# Recognition of an Armadillo Repeat Surface by a Three-Helix Minibinder

The target was a putative armadillo repeat-containing protein 7 from Pulicidae, the flea family; the sequence shown may be only one domain of it. The binder was a minibinder of 65 residues.

Target sequence: MFTRKDQLLKRTPKDGIDRKVYLKLLHDEFYESKSLNAKEQVLANLANFAYDPVNYEFIREIGIIDLFLENLQGNNSTIAKYSLGGICNLCLDPENREYIIYNEGIERVMKYLNSSNVEVIADAMTTLQFLITHETRDIICNTDTINKLLHIQKSEDPRLKNLATIFLDDYFQREQVEICKSIYGHFTVTE

Starting design: SYERDLEFVLSNPGFVRDFIRERWRLEFRIQFGSDYDDEIEELMEETVEETFDAIVERLEELAAQ

Backbone model:
């Protein structure tokens, strides 16, 4: 979810309904609905509201971050995709970031670097970069992460290739990356 | 309310700009890859300011309704 202009224009306030009340209704509908399609649509809507920092106090108070984090453990790839998209949208905010880290968000997101879905991989890499702080650097920026990024860097999808390259260039030294290429068989012999 | 949203943005302009900038910077770096240079970064910064101004203008419009 990288297109900011159209995301900022996707607010959906109902006439006569307060924004916090509307977000609470969506949150409760997720738990109450028995339809997977309805859950998916509600989650997509909640992830879109997570784009706008004017909503972040409401999102924290209602427990929408918890809803997203809970659903990073499910087997349904669409539910996980929208939940990760929501976390990705929220995690630049320092208060949201701290909450996400405290509730094992790094560990939950890291698993999605192994996804087969291009959008999920992209959002996982973006989220992890935004979760890097002085305190989390060693947890995120380790040899396991280098190996996963080197694998993603081989993707034919130019967005994934560029994201992995950015992540490697910004947060790892060239020598660390070359050692991992040598040890873990990420050989590009002719590079 | 839209008046509340407008107050948030105008009271926290540095935070809102930084939020917009970090998202646009990543998007421009993804789009341009190794072609991202100082000229593209300047275009990105212009886009951040345009986005901020558009948000304020849209909120002013909505709050007047």
């Amino acid at each position: 979810m990288f297109t900011r202009k159209d995301q900022l224009l996707k607010r959906t306030p109902k006439d006569g309904i307060d924004r916090k009340v509307y977000l609470k209704l969506l949150h409760d509908e997720f738990y109450e609905s028995k339809s997977l399609n309805a859950k998916e649509q509600v989650l997509a809507n909640l992830a879109n509201f997570a784009y706008d920092p004017v909503n972040y106090e409401f999102i924290r108070e209602i427990g929408i971050i918890d809803l997203f984090l809970e659903n990073l453990q499910g087997n349904n790839s669409t539910i996980a995709k929208y939940s990760l998209g929501g976390i990705c949208n929220l995690c630049l905010d320092p208060e949201n970031r701290e909450y996400i880290i405290y509730n094992e968000g790094i560990e939950r997101v890291m698993k999605y670097l192994n996804s087969s879905n291009v959008e999920v991989i992209a959002d996982a890499m973006t989220t992890l970069q935004f979760l890097i702080t002085h305190e989390t650097r060693d947890i995120i920026c380790n040899t396991d992460t280098i190996n996963k990024l080197l694998h993603i860097q081989k993707s034919e999808d130019p967005r994934l290739k560029n994201l992995a390259t950015i992540f490697l260039d910004d947060y790892f030294q060239r020598e660390q990356v070359e050692i991992c290429k040598s040890i873990y068989g990420h050989f590009t012999v002719t590079e | 309310s839209y008046e509340r949203d407008l107050e948030f943005v105008l009271s926290n302009p540095g935070f809102v700009r930084d939020f917009i900038r970090e998202r646009w910077r990543l998007e421009f770096r993804i789009q341009f890859g190794s072609d991202y240079d100082d000229e593209i970064e300047e275009l990105m910064e212009e886009t951040v300011e345009e986005t901020f101004d558009a948000i304020v203008e849209r909120l002013e419009e909505l709050a007047a309704q």

The site was formed mostly by target helices. At one end lay a nonpolar patch containing Pro53, Val54, Tyr56 and Leu92; at the other, Thr126, Leu163 and Ile166, with Arg159 and Asp170 adding charge. The binder met this surface mainly with its first two helices. From helix 1, binder Asp5 formed a salt bridge with target Arg19, and Phe8 lay against Pro53 and Val54. From helix 2, Phe19, Leu26 and Ile30 supplied nonpolar contacts, while Arg29 paired with target Asp170. Helix 3 contributed little beyond Ile55, which touched target Leu8.

All the structures here, and every effect on binding, were computed by a prediction model; none was measured at the bench.

## I30W

The first variant replaced isoleucine 30, in binder helix 2, with tryptophan, and computed binding went far down. In the parent, here the starting design, the Ile30 side chain rested on target Arg159 and Leu163, and its backbone hydrogen-bonded to Asn162. The variant's placement was too uncertain for new contacts to be read. A likely reason is size: tryptophan is much bulkier than isoleucine, and the space beside Arg159 and Leu163 may not have admitted it. The parent was kept.

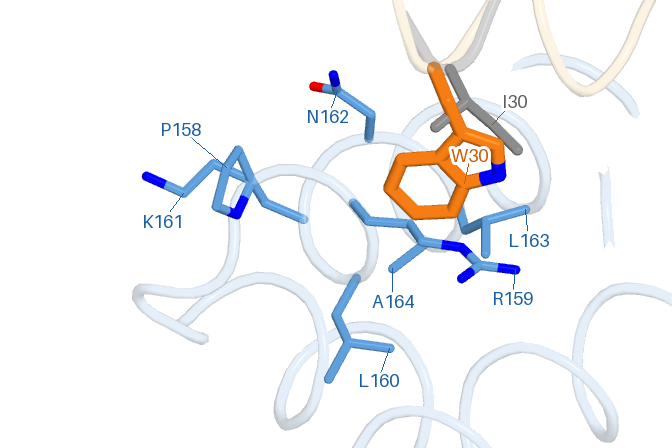
Close-up of I30W laid onto the parent's pose, with the old side chain gray, the new one orange and target residues including Arg159, Asn162 and Leu163 blue. Only one of the repeated predictions is pictured each time, with dashes for its possible hydrogen bonds; the description keeps to bonds found in a majority of the models.

## E27K

Glutamate 27, also in helix 2, became lysine. This mutation was predicted to be very harmful. Glu27 had made only slight contact with target Phe2, and the variant gave no reliable pose to compare. The contacts alone therefore do not account for so large a loss. Charge may have mattered: the mutation turned a negative side chain positive near a target segment that carries Arg4 and Lys5. The parent stayed in place.

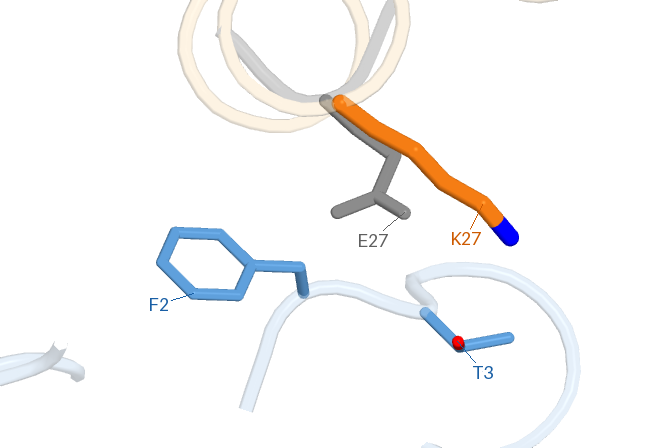
Close-up of E27K laid onto the parent's pose, with target residues Phe2 and Thr3.

## D5N and F19Y

Two mutations came together here: aspartate 5 in helix 1 to asparagine, and phenylalanine 19 in helix 2 to tyrosine. The pair came out far behind in the prediction. Asp5 had held the salt bridge to target Arg19 and touched Val54; Phe19 had covered Pro53, Tyr56 and Leu92. Asparagine has no charge with which to keep a salt bridge, which may have contributed. With both positions changed and no trustworthy pose, the loss could not be divided between them. The parent was unchanged.

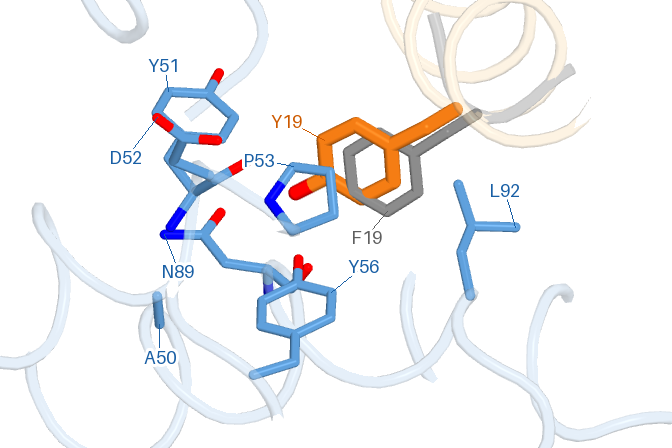
Close-up of F19Y laid onto the parent's pose, with target residues including Pro53, Tyr56 and Leu92.

## D53N

Aspartate 53, in helix 3, was changed to asparagine. By the score, the variant was level with the parent. Neither side chain had a lasting contact with the target, so removing this negative charge was probably of little consequence to the interface. A tie was not enough to replace the parent.

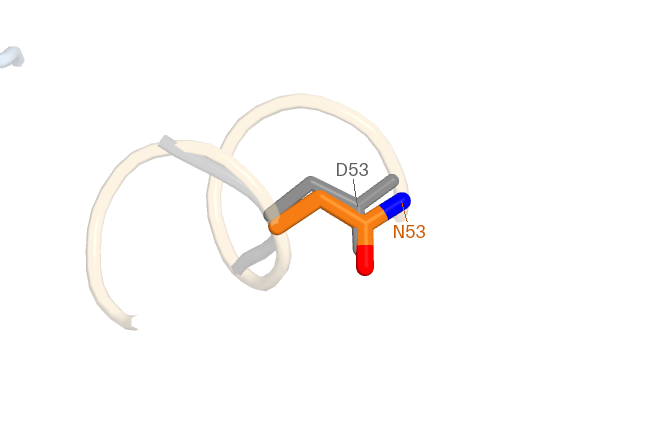
Close-up of D53N, where no target residue is close enough to be drawn.

## L26V and G33R

Leucine 26 in helix 2 was shortened to valine, and glycine 33, in the loop after that helix, became arginine. The double variant was inferior by the score, by a plain margin. Leu26 had filled a nonpolar area formed by target Thr126, Leu163 and Ile166, whereas Gly33 had only brushed Asn162. Valine is smaller and would be expected to fill less of that area, but arginine also brought bulk and charge to the loop. The modelled placement was not dependable, and the two effects remained entangled. The parent was retained.

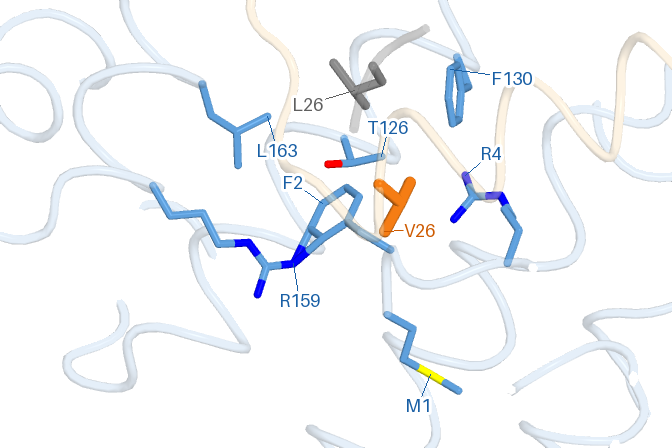
Close-up of L26V laid onto the parent's pose, with target residues including Thr126, Phe130 and Leu163.

## I30K

Position 30 was changed again, this time from isoleucine to lysine. A large predicted loss followed. The parent's Ile30 still had its nonpolar contacts with target Arg159 and Leu163, along with the backbone hydrogen bond to Asn162. Lysine would place a positive charge close to Arg159, which is also positive, and would give up a compact nonpolar side chain. That offers a reasonable explanation, although no confident set of new contacts was available to test it. The parent was not replaced.

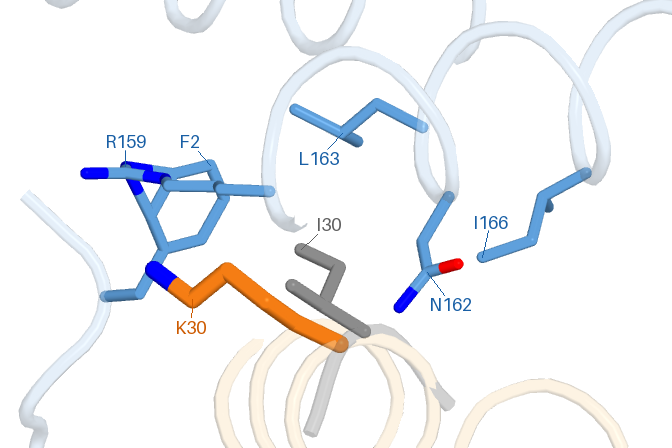
Close-up of I30K laid onto the parent's pose, with target residues including Arg159, Asn162 and Leu163.

## V9I and E22I

Valine 9 in helix 1 and glutamate 22 in helix 2 both became isoleucine. Computed binding fell by a large amount. Val9 had made marginal contact with target Val54, and Glu22 had lain against Leu92. Isoleucine could in principle suit either nonpolar neighbor, so the contacts do not explain the result. Nor did the variant's uncertain pose show which mutation was responsible. The parent carried on.

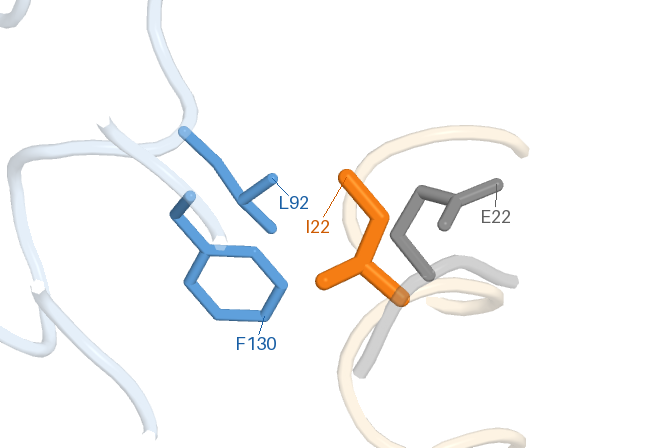
Close-up of E22I laid onto the parent's pose, with target residues Leu92 and Phe130.

## D5E and E27L

Aspartate 5 was lengthened to glutamate, while glutamate 27 became leucine. Together they were predicted to be strongly harmful. Asp5 was the partner of target Arg19; Glu27 had only its faint contact with Phe2. Glutamate keeps the negative charge but is longer, so the salt bridge may not have fitted as well. Leucine removed a negative charge at position 27, where E27K had also fared badly. Either change could have contributed, and no dependable pose separated them. The parent remained.

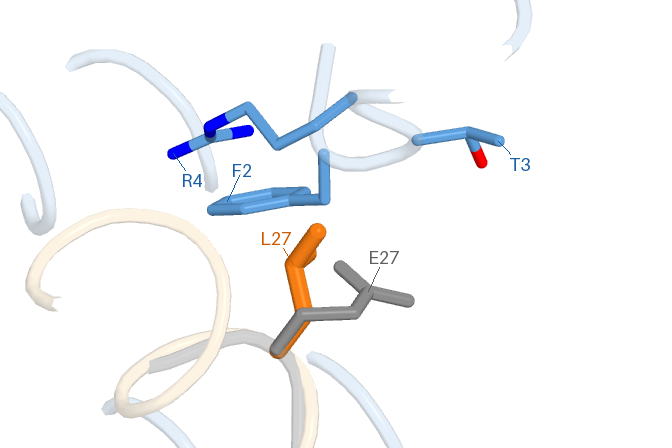
Close-up of E27L laid onto the parent's pose, with target residues Phe2, Thr3 and Arg4.

## I20L

Isoleucine 20 in helix 2 was exchanged for leucine, its isomer. The variant came out ahead in the prediction. Neither side chain held a steady contact with the target, so the interface offers no explanation for the gain. The change altered side-chain shape while preserving nonpolar character. I20L was carried forward, and the design containing it became the new parent.

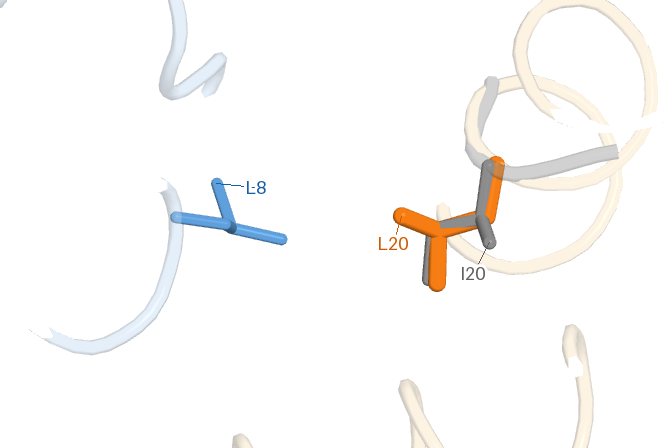
Close-up of I20L, with target residue Leu8.

## F8W and I55S

Phenylalanine 8 in helix 1 became tryptophan, and isoleucine 55 in helix 3 became serine. The pair brought a predicted gain. Trp8 kept the contacts that Phe8 had made with target Pro53 and Val54. Ser55 lost the contact with Leu8, the pose shifted, and binder Arg23 no longer lay against Phe2. Tryptophan's larger aromatic surface may suit the Pro53 and Val54 patch, but the pair does not reveal which mutation helped. Both were carried forward alongside I20L.

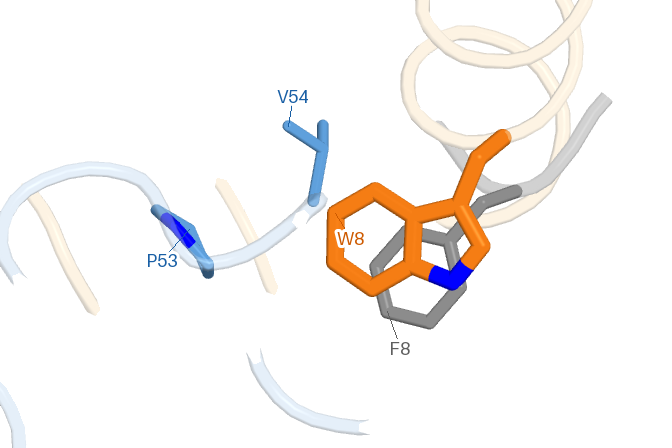
Close-up of F8W, with target residues Pro53 and Val54.

## R4I and W8Y

Arginine 4 in helix 1 became isoleucine, and the newly introduced tryptophan 8 became tyrosine. Computed binding dropped steeply. In the parent, the Arg4 side chain hydrogen-bonded to the backbone of target Val54 and lay along Phe58, despite having the like charge of Arg19 nearby. Ile4 kept only a faint contact with Val54. Tyr8 still rested on Pro53 and Val54, though the pose had moved. Loss of the Arg4 hydrogen bond is a plausible cause, but a contribution from position 8 cannot be excluded. The parent kept Arg4 and Trp8.

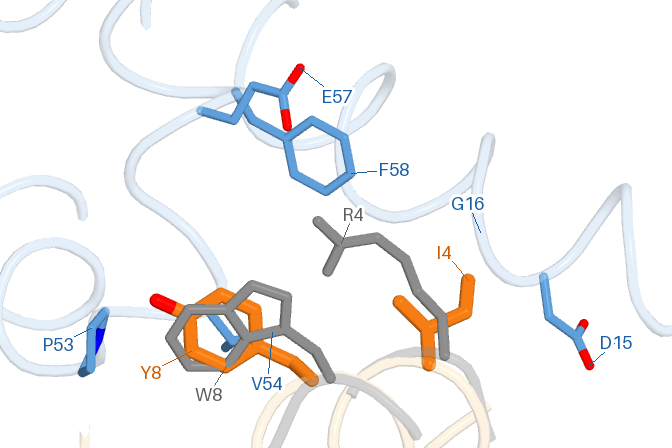
Close-up of R4I and W8Y, with target residues including Pro53, Val54 and Phe58.

## E3L and D5N

Glutamate 3 became leucine and aspartate 5 became asparagine, both in helix 1. This variant was far inferior by the score. Position 3 had no lasting target contact before or after. Asn5 still touched Val54 but lost the salt bridge with target Arg19, and neighboring Arg4 lost its hydrogen bond to the Val54 backbone. Removal of the charge at position 5 is the likelier reason, though E3L was not tested alone. The parent was kept.

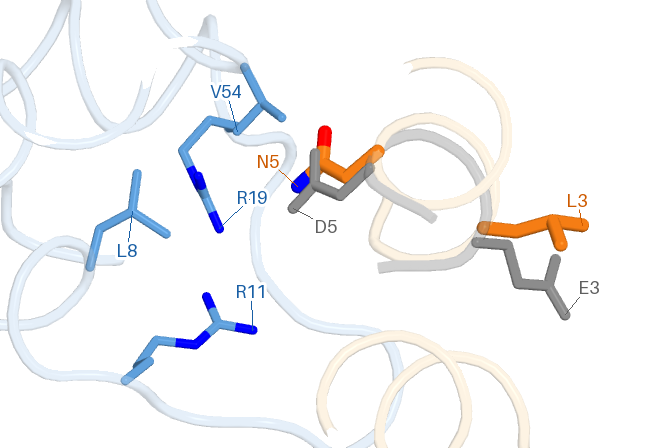
Close-up of D5N and E3L, with target residues including Arg19 and Val54.

## F19Y

Phenylalanine 19 to tyrosine was now tested alone. The mutation was predicted to be harmful, by a plain margin. Phe19 had contacted target Pro53, Tyr56, Leu92 and Asp93. Tyr19 kept the first three and added hydrogen bonds to Tyr56 and to the backbones of Tyr51 and Asn89. Phe15 also gained contacts with Pro53 and Asp93, and Arg23 with Leu92. Yet Arg23 lost its own hydrogen bond to the Asn89 backbone, so the new polar group may partly have traded one bond for another. More contacts did not mean a better prediction. Phe19 stayed in the parent.

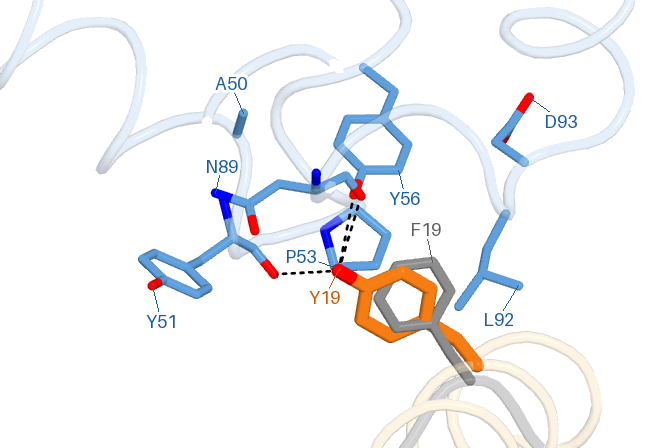
Close-up of F19Y, with target residues including Tyr51, Tyr56, Asn89 and Leu92.

## S1Y and L26D

Serine 1, at the start of the chain, became tyrosine, and leucine 26 became aspartate. A large predicted loss resulted. Ser1 had only skimmed target Arg19, but Leu26 lay among Thr126, Phe130, Leu163 and Ile166. A negative charge is poorly suited to such largely nonpolar surroundings, which probably weighed against the variant. The new pose was unreliable, and S1Y may have added to the loss. The parent was unchanged.

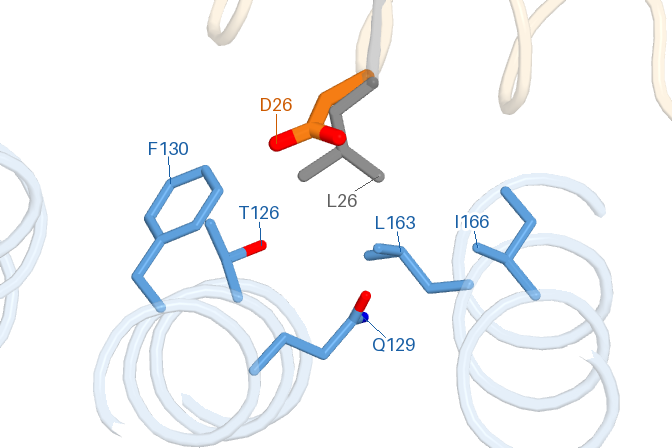
Close-up of L26D laid onto the parent's pose, with target residues including Phe130, Leu163 and Ile166.

## S1A

Serine 1 alone became alanine. The mutation was predicted to be harmless, with no real change in the score. The pose moved somewhat, and the slight contact with target Arg19 disappeared. That contact was probably too weak to matter. The parent kept Ser1.

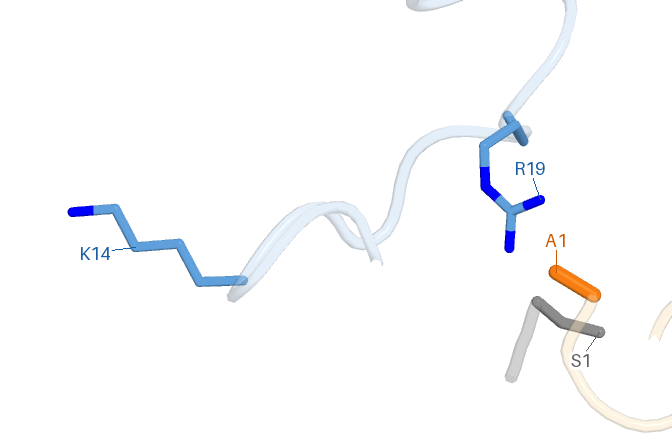
Close-up of S1A, with target residues Lys14 and Arg19.

## E3W and L26I

Glutamate 3 became tryptophan, and leucine 26 became isoleucine. The variant came out far behind in the prediction. Glu3 had no steady partner on the target, while Leu26 still occupied its nonpolar surroundings. Isoleucine matches leucine in size and polarity but branches differently, so shape may have counted. The large tryptophan is an equally open explanation, and the uncertain pose did not decide between them. The parent was retained.

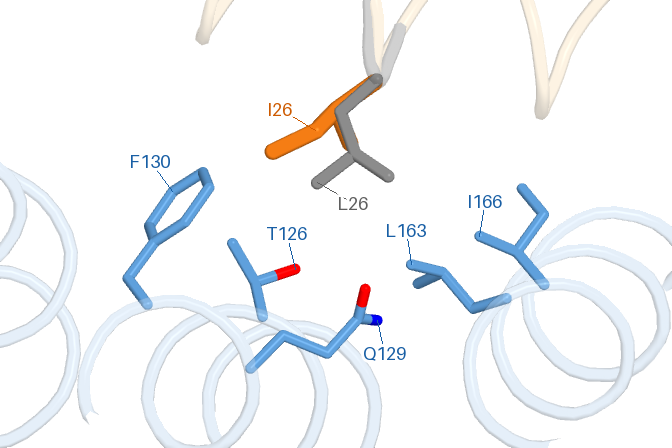
Close-up of L26I laid onto the parent's pose, with target residues including Thr126, Phe130 and Leu163.

## E3H and D5N

Glutamate 3 became histidine, again paired with aspartate 5 to asparagine. Computed binding went far down. His3 found no lasting contact. Asn5 kept only slight contact with target Arg19 and Val54, the pose shifted, and Arg4 once more lost its hydrogen bond to the Val54 backbone. As with E3L, loss of the charge pairing with Arg19 is a reasonable inference, not an isolated effect. The parent was kept.

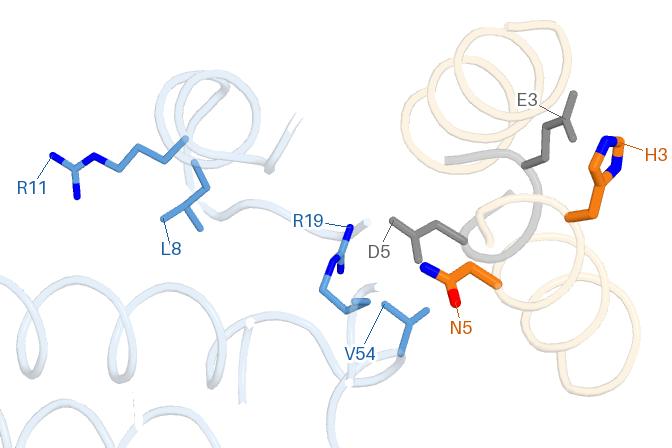
Close-up of D5N and E3H, with target residues including Arg19 and Val54.

## F19V and I30V

Phenylalanine 19 and isoleucine 30, both in helix 2, became valine. The pair was superior by the score. Val19 kept contact with target Pro53 and Leu92 but gave up Tyr56 and Asp93; after a shift in pose, binder Phe15 reached both of those. Val30 preserved the contacts with Arg159 and Leu163 and the backbone hydrogen bond to Asn162. Smaller nonpolar side chains evidently remained compatible with the modelled interface, though the gain cannot be assigned to either one. Both mutations were carried forward.

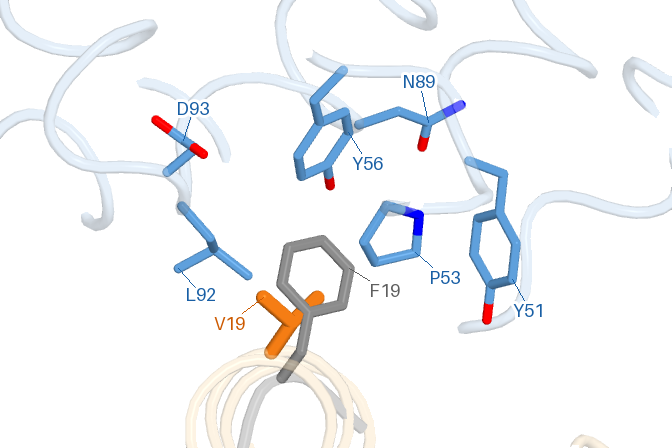
Close-up of F19V, with target residues including Pro53, Tyr56, Leu92 and Asp93.

## The final design

This last variant was the best overall, and its computed binding was far above that of the starting design. It carried I20L, F8W, I55S, F19V and I30V, and its predicted interface was confident.

Final design: SYERDLEWVLSNPGFVRDVLRERWRLEFRVQFGSDYDDEIEELMEETVEETFDASVERLEELAAQ

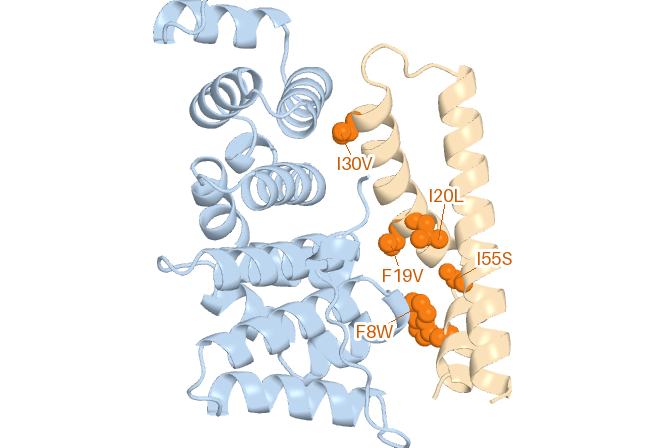
The whole final complex, with the target pale blue, the binder pale orange and the side chains that differ from the start shown as orange spheres.

## What this target wants from a binder

The predictions favor a negative side chain at binder position 5, short enough to pair with target Arg19. Aspartate did this; asparagine and glutamate appeared only in losing pairs. They also favor arginine at position 4, bonded to the Val54 backbone, and an aromatic residue at position 8 over Pro53 and Val54. Evidence at both positions comes from paired mutations.

Along helix 2, position 30 wants a compact nonpolar side chain: tryptophan and lysine each failed alone, while valine was accepted in a pair. Position 19 is best kept nonpolar, since tyrosine lost alone and valine was accepted. Leucine looks best at position 26, against Phe130, Leu163 and Ile166, although every alternative came with a second mutation. Leucine at position 20 helped alone, for reasons the contacts do not show.

Lysine at position 27 is best avoided, even though that site makes little contact. Positions 1 and 53 tolerated the small changes S1A and D53N. Arg23 and Arg29 make polar contacts in the final model, but neither was varied, so their importance remains an inference.